# Reading a nanobody interface with a secreted protein

The target is a secreted protein, or possibly one domain of it: MKKLVTGGLIAAGITLGLIGAPSASAEYMTICPSQVSAVVTANTSCGFADNVFRGFYGQPGWSPLVYSPATGKVYRMHCAPATTTNWGEAKRCWGIGYGGDLLVVYID

The starting binder is a nanobody (VHH): EVQLLESGGGLVQPGGSLRLSCAASGFNLEGYFMSWVRQAPGKGPEWVSGIVAAFGVTYYADSVQGRFTISRDNSKNTLYLQMNSLRAEDTAVYYCARNSSGDGDAIDPIRDIDSRGQGTLVTVSS

Predicted structure:
Amino acid sequence: MKKLVTGGLIAAGITLGLIGAPSASAEYMTICPSQVSAVVTANTSCGFADNVFRGFYGQPGWSPLVYSPATGKVYRMHCAPATTTNWGEAKRCWGIGYGGDLLVVYID
Amino acid sequence: EVQLLESGGGLVQPGGSLRLSCAASGFNLEGYFMSWVRQAPGKGPEWVSGIVAAFGVTYYADSVQGRFTISRDNSKNTLYLQMNSLRAEDTAVYYCARNSSGDGDAIDPIRDIDSRGQGTLVTVSS
């Protein structure tokens, strides 16, 4: 099940009328079997996304340490509130992979 | 002086259990991500489990998930690994490791070790 999640707004500077440029990037998420996490980027797995869920709620603040079974590394994730179709208020969590790649998951 | 001292290894039959301990001194566990790493004869090191010691959040390698439990007692400054349903492939020297924080983005729990003990041998044999 893929969900469309609208990100931040990029306003077309002077352009008027209908701004044909998208006002925000859309992210498609795939809800994991646990139903409490979802993967976005190809370098994430449901094992990792579920660990982000557990890590977020087991640690204070919005930046949990989370282990990825797929990469074998521990990441400092950065989470913020985000609105989704299925969960209403959720958290979008992002991190930087060991090779510099963006990691993105959603958690409920 | 930072020291980690593992104990509790031994010879055990398949299906058996062991509990490893790691007494830490010279630092407080609470400040660190702490790991168990094992090395089987003739193989490279393998990360087994880790814990965010301040908060008790635990993670496991797929090979041990559901059989091993990492824990700590911050008042005793001691890390533990409860190993159940042991198999022959669990035979290894087990090391307690303090992971460095790195630059804050990611930790490679095998490469980013700033202190470890001398290890304790676990042999699983019938």

The site has two neighbouring parts. The binder's CDR2 loop lies against a helix, loop and strand spanning target N51 to Y67. CDR3 pairs its backbone with the strand carrying target V74 and R76, and also meets target K73, Y75 and Y98. Binder F33, in CDR1, rests on target V74, and framework W47 on target Y67.

Numbering is sequential along each chain and follows no antibody scheme. All structures and binding effects here are computed predictions, not experimental measurements. Each mutant is made from, and compared with, the best design so far, called the incumbent.

## CDR3 beside target K73 and Y98

The first mutant is D112->W, at an aspartate that only grazes target Y98. It ranks far lower than the start and is dropped. The model cannot place it confidently on the target, and so faint an original contact does not explain the size of the loss.

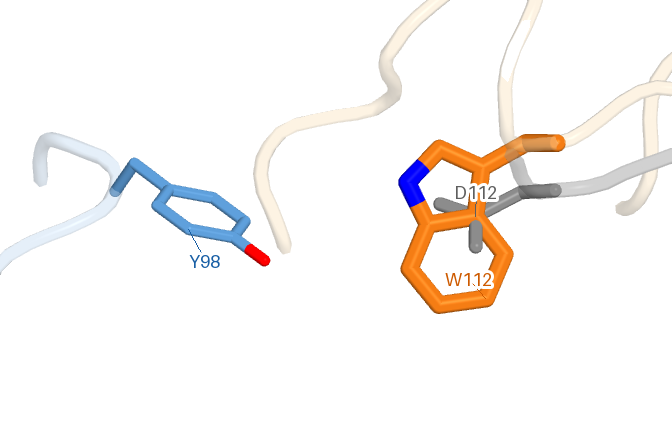
D112->W beside target Y98, with the old side chain gray, the new one orange and target residues blue. In every panel, a dashed line is a polar contact in that particular model; the discussion ignores those that don't recur across predictions.

D108->W replaces an aspartate that lies against target K73 and Y98 and forms a salt bridge with the lysine. The edit is predicted to diminish binding. Tryptophan touches both residues but has no charge, which suggests that its bulk cannot make up for the lost ion pair.

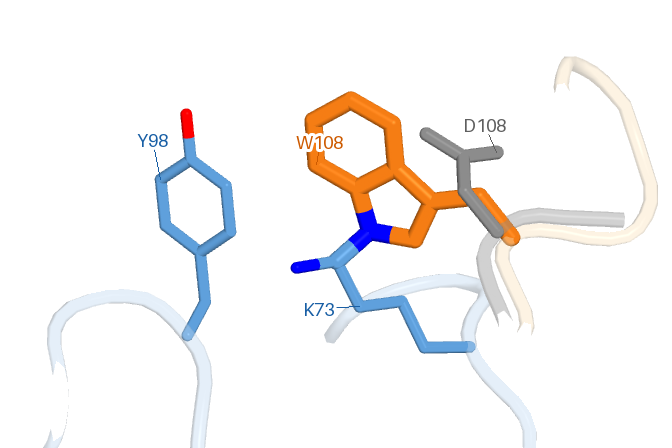
D108->W with target K73 and Y98.

P109->I comes with I113->A. The proline brushes target G72 and K73, while the isoleucine has no stable target contact. This mutant underperforms in silico. Binder I109 reaches target Y67 and V74, binder A113 stays out of contact, and binder Y59 no longer rests on target L65. Removing proline's rigidity may reshape the loop, though either edit could be responsible.

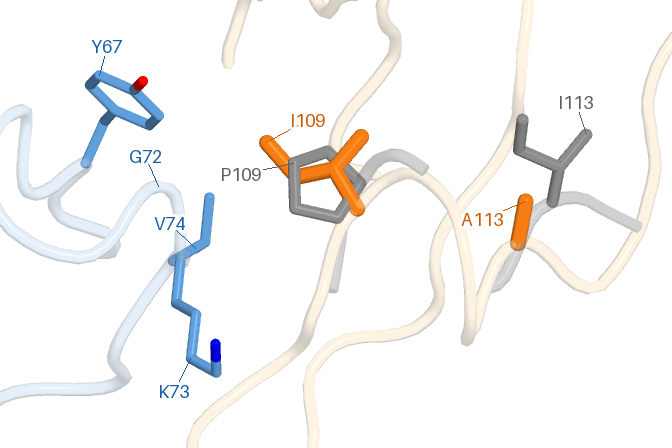
P109->I and I113->A with target Y67, G72, K73 and V74.

## CDR2 and the strand-pairing stretch of CDR3

Y59->L is paired with D105->S. The CDR2 tyrosine nestles among target N51, L65, V66 and Y67 and hydrogen-bonds to the L65 backbone; the aspartate makes a backbone-to-backbone hydrogen bond with target R76. By the model, the mutant is far less likely to bind, and no reliable placement emerges. Leucine lacks tyrosine's ring and hydroxyl, a plausible cause that this pair cannot isolate.

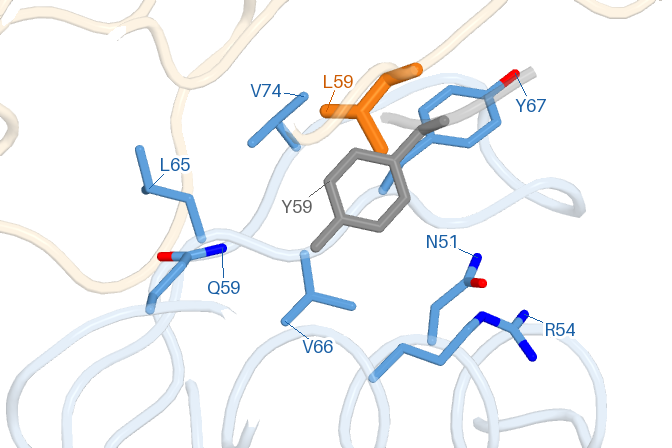
Y59->L among target N51, L65, V66 and Y67.

A106->V enlarges a CDR3 side chain that touches target Y75 and Y98. It ranks higher and replaces the start as the incumbent. Valine keeps both contacts and adds target K73, probably filling more of the space between the aromatic rings and the lysine's hydrocarbon stem.

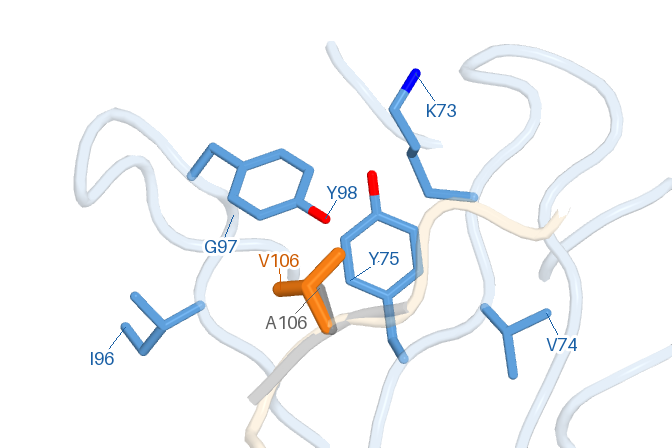
A106->V with target K73, Y75 and Y98.

V57->T alters a CDR2 valine resting on target G58 and Q59, at the end of the helix. The edit is predicted to be damaging. Threonine still touches target Q59 and hydrogen-bonds to the backbone of target G58, but that bond may not repay the cost of taking a hydroxyl out of water.

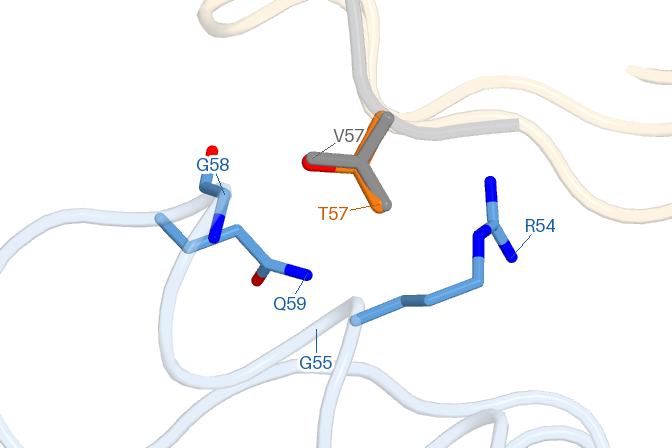
V57->T beside target G58 and Q59.

D105->E lengthens the residue whose backbone pairs with target R76. This is predicted to boost binding, so the incumbent now carries E105 and V106. The backbone bond persists, and the extra methylene apparently gives the carboxylate enough reach for its new hydrogen bond to target H78.

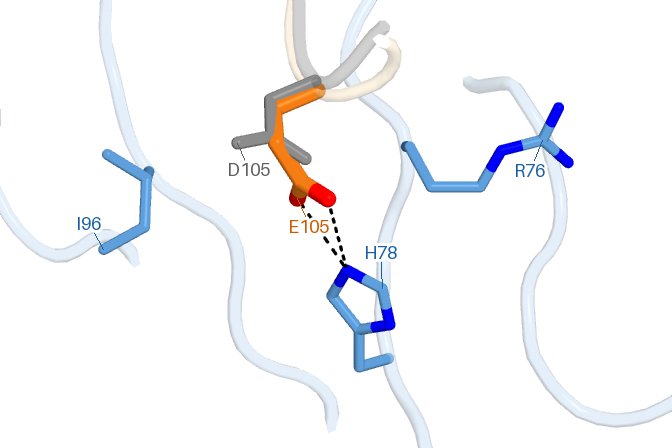
D105->E with target R76, H78 and I96.

V57->T returns on this new background, where the valine still lies on target G58 and Q59. The mutant ranks lower. Threonine again bonds to the target G58 backbone, now without resting on Q59. Together, the two results suggest a preference for nonpolar contact here.

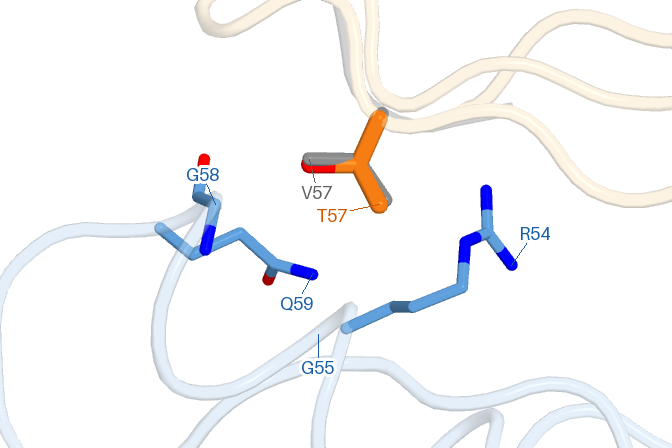
V57->T near target G55, G58 and Q59.

Y59->E puts an acid in place of the ring that spans target N51 and L65 to Y67. It underperforms badly in silico, with no dependable binding geometry. A carboxylate presumably replaces neither the broad aromatic surface nor the hydroxyl's bond to the target backbone.

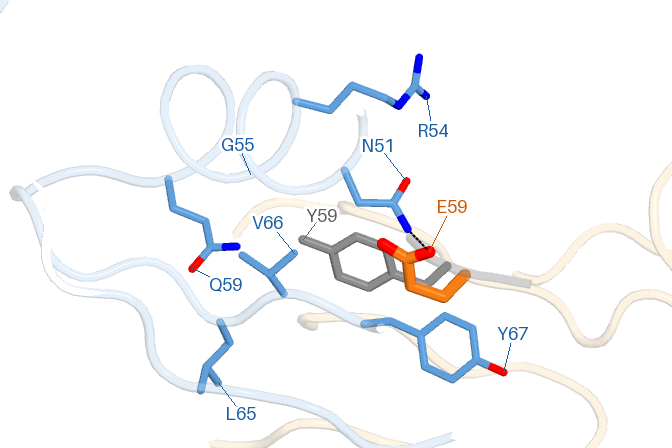
Y59->E among target N51, L65, V66 and Y67.

V106->L and D108->Y change the valine against target K73, Y75 and Y98 and the aspartate that forms the salt bridge to K73. The pair is predicted to be very damaging. Leucine adds target G97, tyrosine touches target K73 and Y98, and binder G102 and E105 gain contacts with target R76. However, the salt bridge disappears, as does the backbone hydrogen bond between binder T58 and target R54. These polar losses may outweigh the added contact.

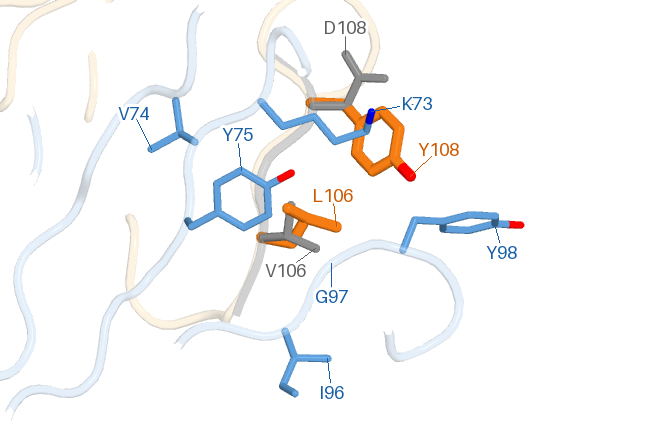
V106->L and D108->Y with target K73, Y75, G97 and Y98.

V57->W and D108->Q alter the contact with target G58 and Q59 and the ion pair with target K73. The mutant ranks far below the incumbent, and its position on the target is uncertain. Crowding at the helix end, loss of charge, or both could be the cause.

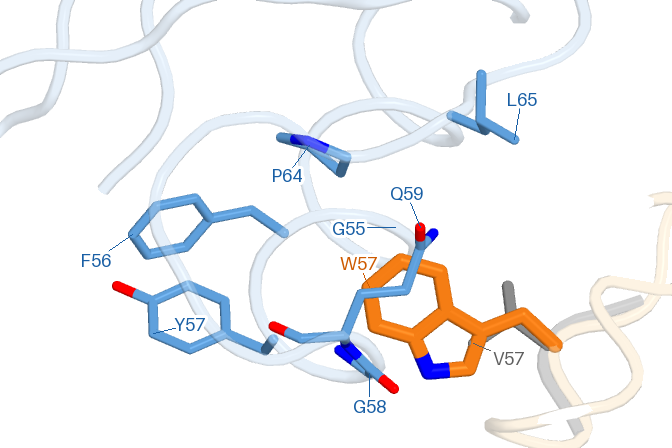
V57->W near target G58 and Q59, with the mutant laid onto the earlier design's pose.

## Along the target strand from V74 to H78

I107->E changes a residue whose backbone hydrogen-bonds to that of target V74. Predicted binding diminishes sharply. The bond survives and binder G102 gains one to target R76, but binder Y59 stops resting on target L65. A charge may be poorly accommodated beside the nonpolar target V74.

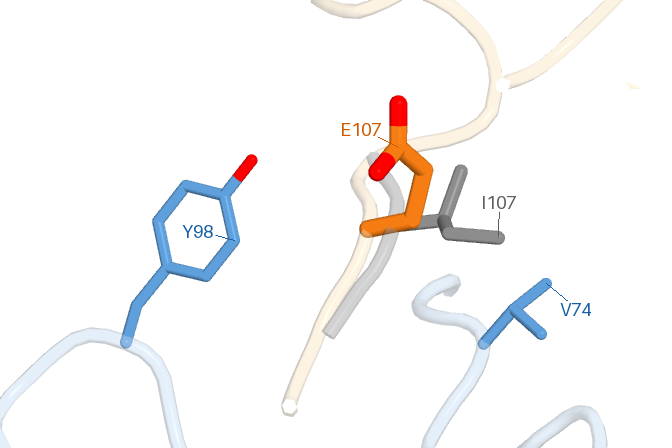
I107->E with target V74 and Y98.

E105->T shortens the residue that bonds to target H78 and the R76 backbone. By the model, this mutant is less likely to bind. Only the backbone bond remains, as with the original aspartate, supporting the idea that glutamate's reach is what helps.

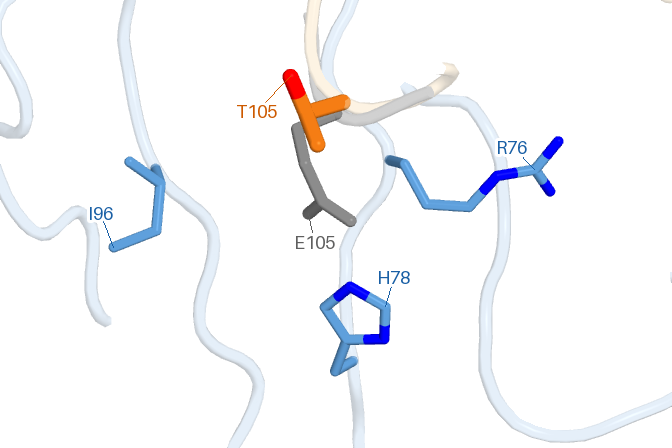
E105->T with target R76 and H78.

## Hydrophobic contacts across the CDRs

F55->I removes a CDR2 ring lying on target Q59 and P60. The mutant ranks much lower. Isoleucine touches the same residues, but binder V52 loses its contact with target Q59. A flat ring probably covers this loop better than a branched chain does.

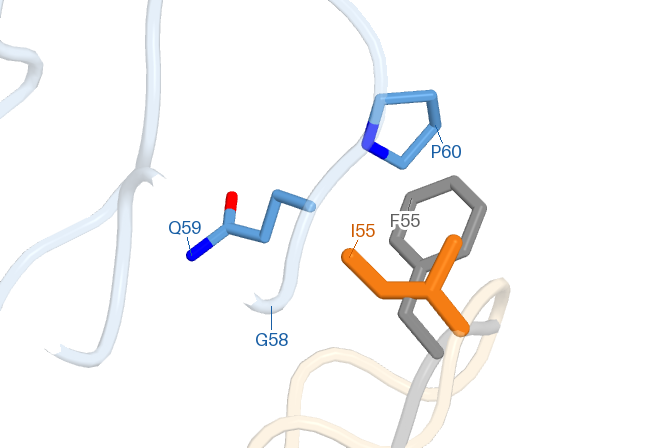
F55->I with target G58, Q59 and P60.

F33->I and I107->V shrink two neighbours of target V74, the first touching it and the second paired with its backbone. Together they are predicted to diminish binding greatly. Both contacts persist, while binder M34 gains a backbone bond to target Y67 and binder W47 reaches target P69 and G72. Binder D108 loses its salt bridge and binder Y59 its packing against target L65, suggesting that the interface shifts.

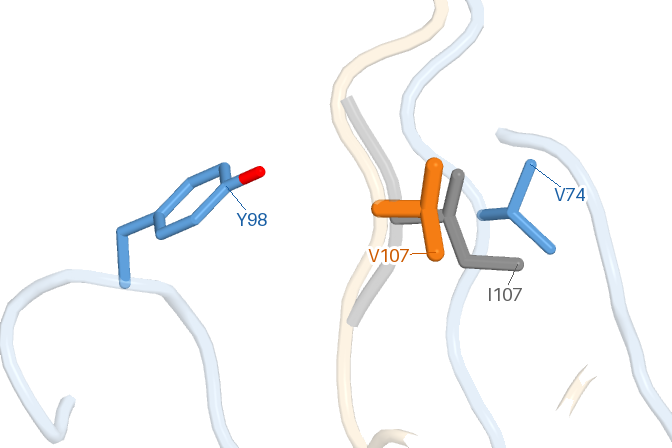
I107->V with target V74 and Y98.

A54->R, at a CDR2 position without lasting target contact, accompanies I107->F, at the backbone partner of target V74. This mutant outperforms the incumbent in silico, and both edits are carried forward. Phenylalanine keeps the backbone bond and now also lies against target V74; binder V106 gains target G97, and binder P109 gains target K73. The arginine still has no stable contact. A snugger CDR3 is a plausible reason, but neither edit is tested alone.

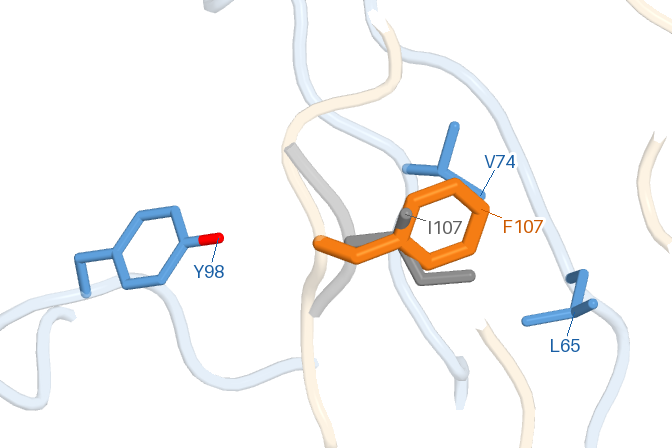
I107->F with target L65, V74 and Y98.

V106->I adds a carbon to the side chain among target K73, Y75, G97 and Y98. The edit is predicted to be tolerated, ranking about level, and valine stays. Isoleucine meets the same residues, so the extra carbon seems to offer little.

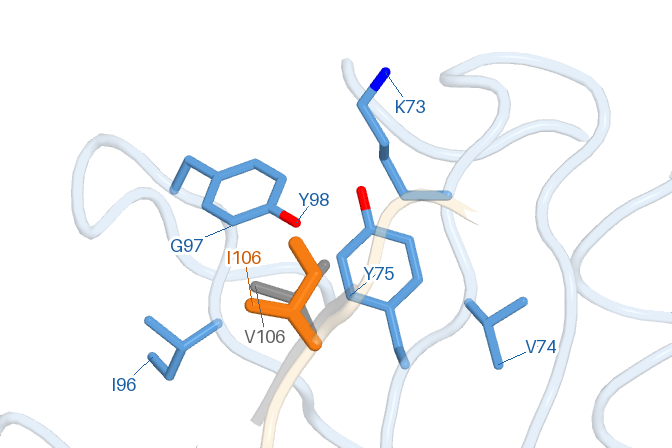
V106->I with target K73, Y75, G97 and Y98.

F33->S and Y59->M replace the ring on target V74 and the tyrosine that spans target N51 and L65 to Y67, now also hydrogen-bonded to target Q59. The model finds this mutant much less likely to bind and gives no trustworthy complex. Losing two aromatic surfaces is the likely cause, though their shares cannot be separated.

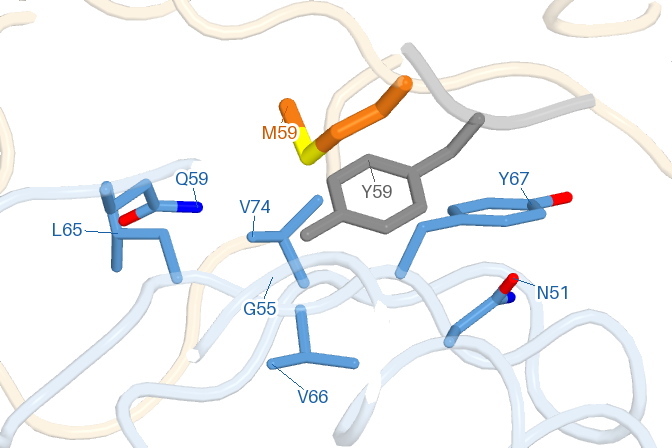
Y59->M among target N51, Q59, L65, V66 and Y67.

P109->D replaces a proline now seated against target K73 and V74. It is predicted to be highly damaging. Aspartate only skims target G72 and K73. Binder F107 gains packing against target L65 as binder Y59 loses it, and binder D108 and D112 lose their hydrogen bonds to target Y98. As the earlier P109->I mutant hints, proline may hold CDR3 in shape.

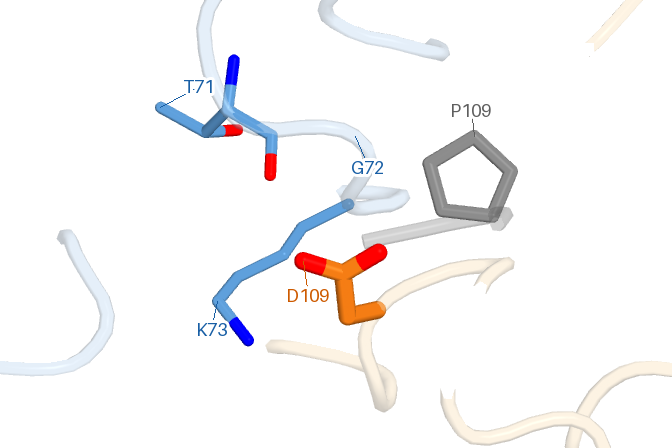
P109->D near target T71, G72 and K73, with the old binder laid onto the new pose.

## The whole interface

The best design carries A54->R, D105->E, A106->V and I107->F, ranks far higher than the start, and has a confidently predicted interface: EVQLLESGGGLVQPGGSLRLSCAASGFNLEGYFMSWVRQAPGKGPEWVSGIVARFGVTYYADSVQGRFTISRDNSKNTLYLQMNSLRAEDTAVYYCARNSSGDGEVFDPIRDIDSRGQGTLVTVSS

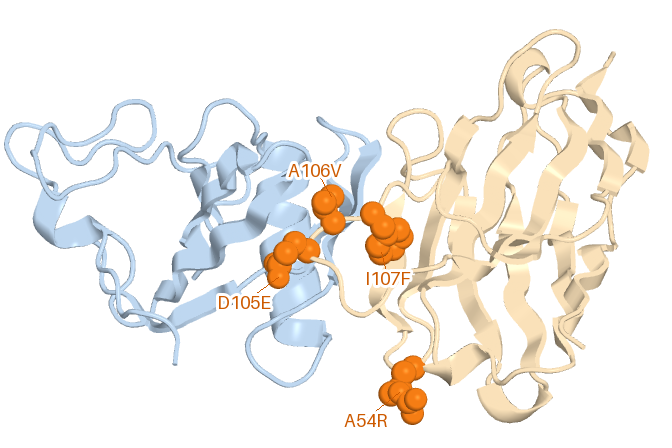
The final complex, with the target pale blue, the binder pale orange and side chains that differ from the start as orange spheres.

In CDR3, the predictions favor backbone pairing with the target strand through binder positions 105 and 107. Around that pairing they favor glutamate at 105 to reach target H78, valine or isoleucine at 106 against target Y75 and Y98, aspartate at 108 for target K73, and proline at 109. Binder position 107 appears to suit a large nonpolar side chain, although phenylalanine's advantage is seen only alongside A54->R.

In CDR2, they favor an aromatic ring at 55 over target Q59 and P60, valine at 57, and tyrosine at 59 for both packing and hydrogen bonds. Binder F33 seems worth keeping, on the evidence of paired edits only.

The changes to avoid, by the model, are acids at binder positions 59, 107 and 109, threonine at 57, tryptophan at 112, and giving up the D108 salt bridge for bulk. New contacts tend to be favored when they leave the existing ones intact.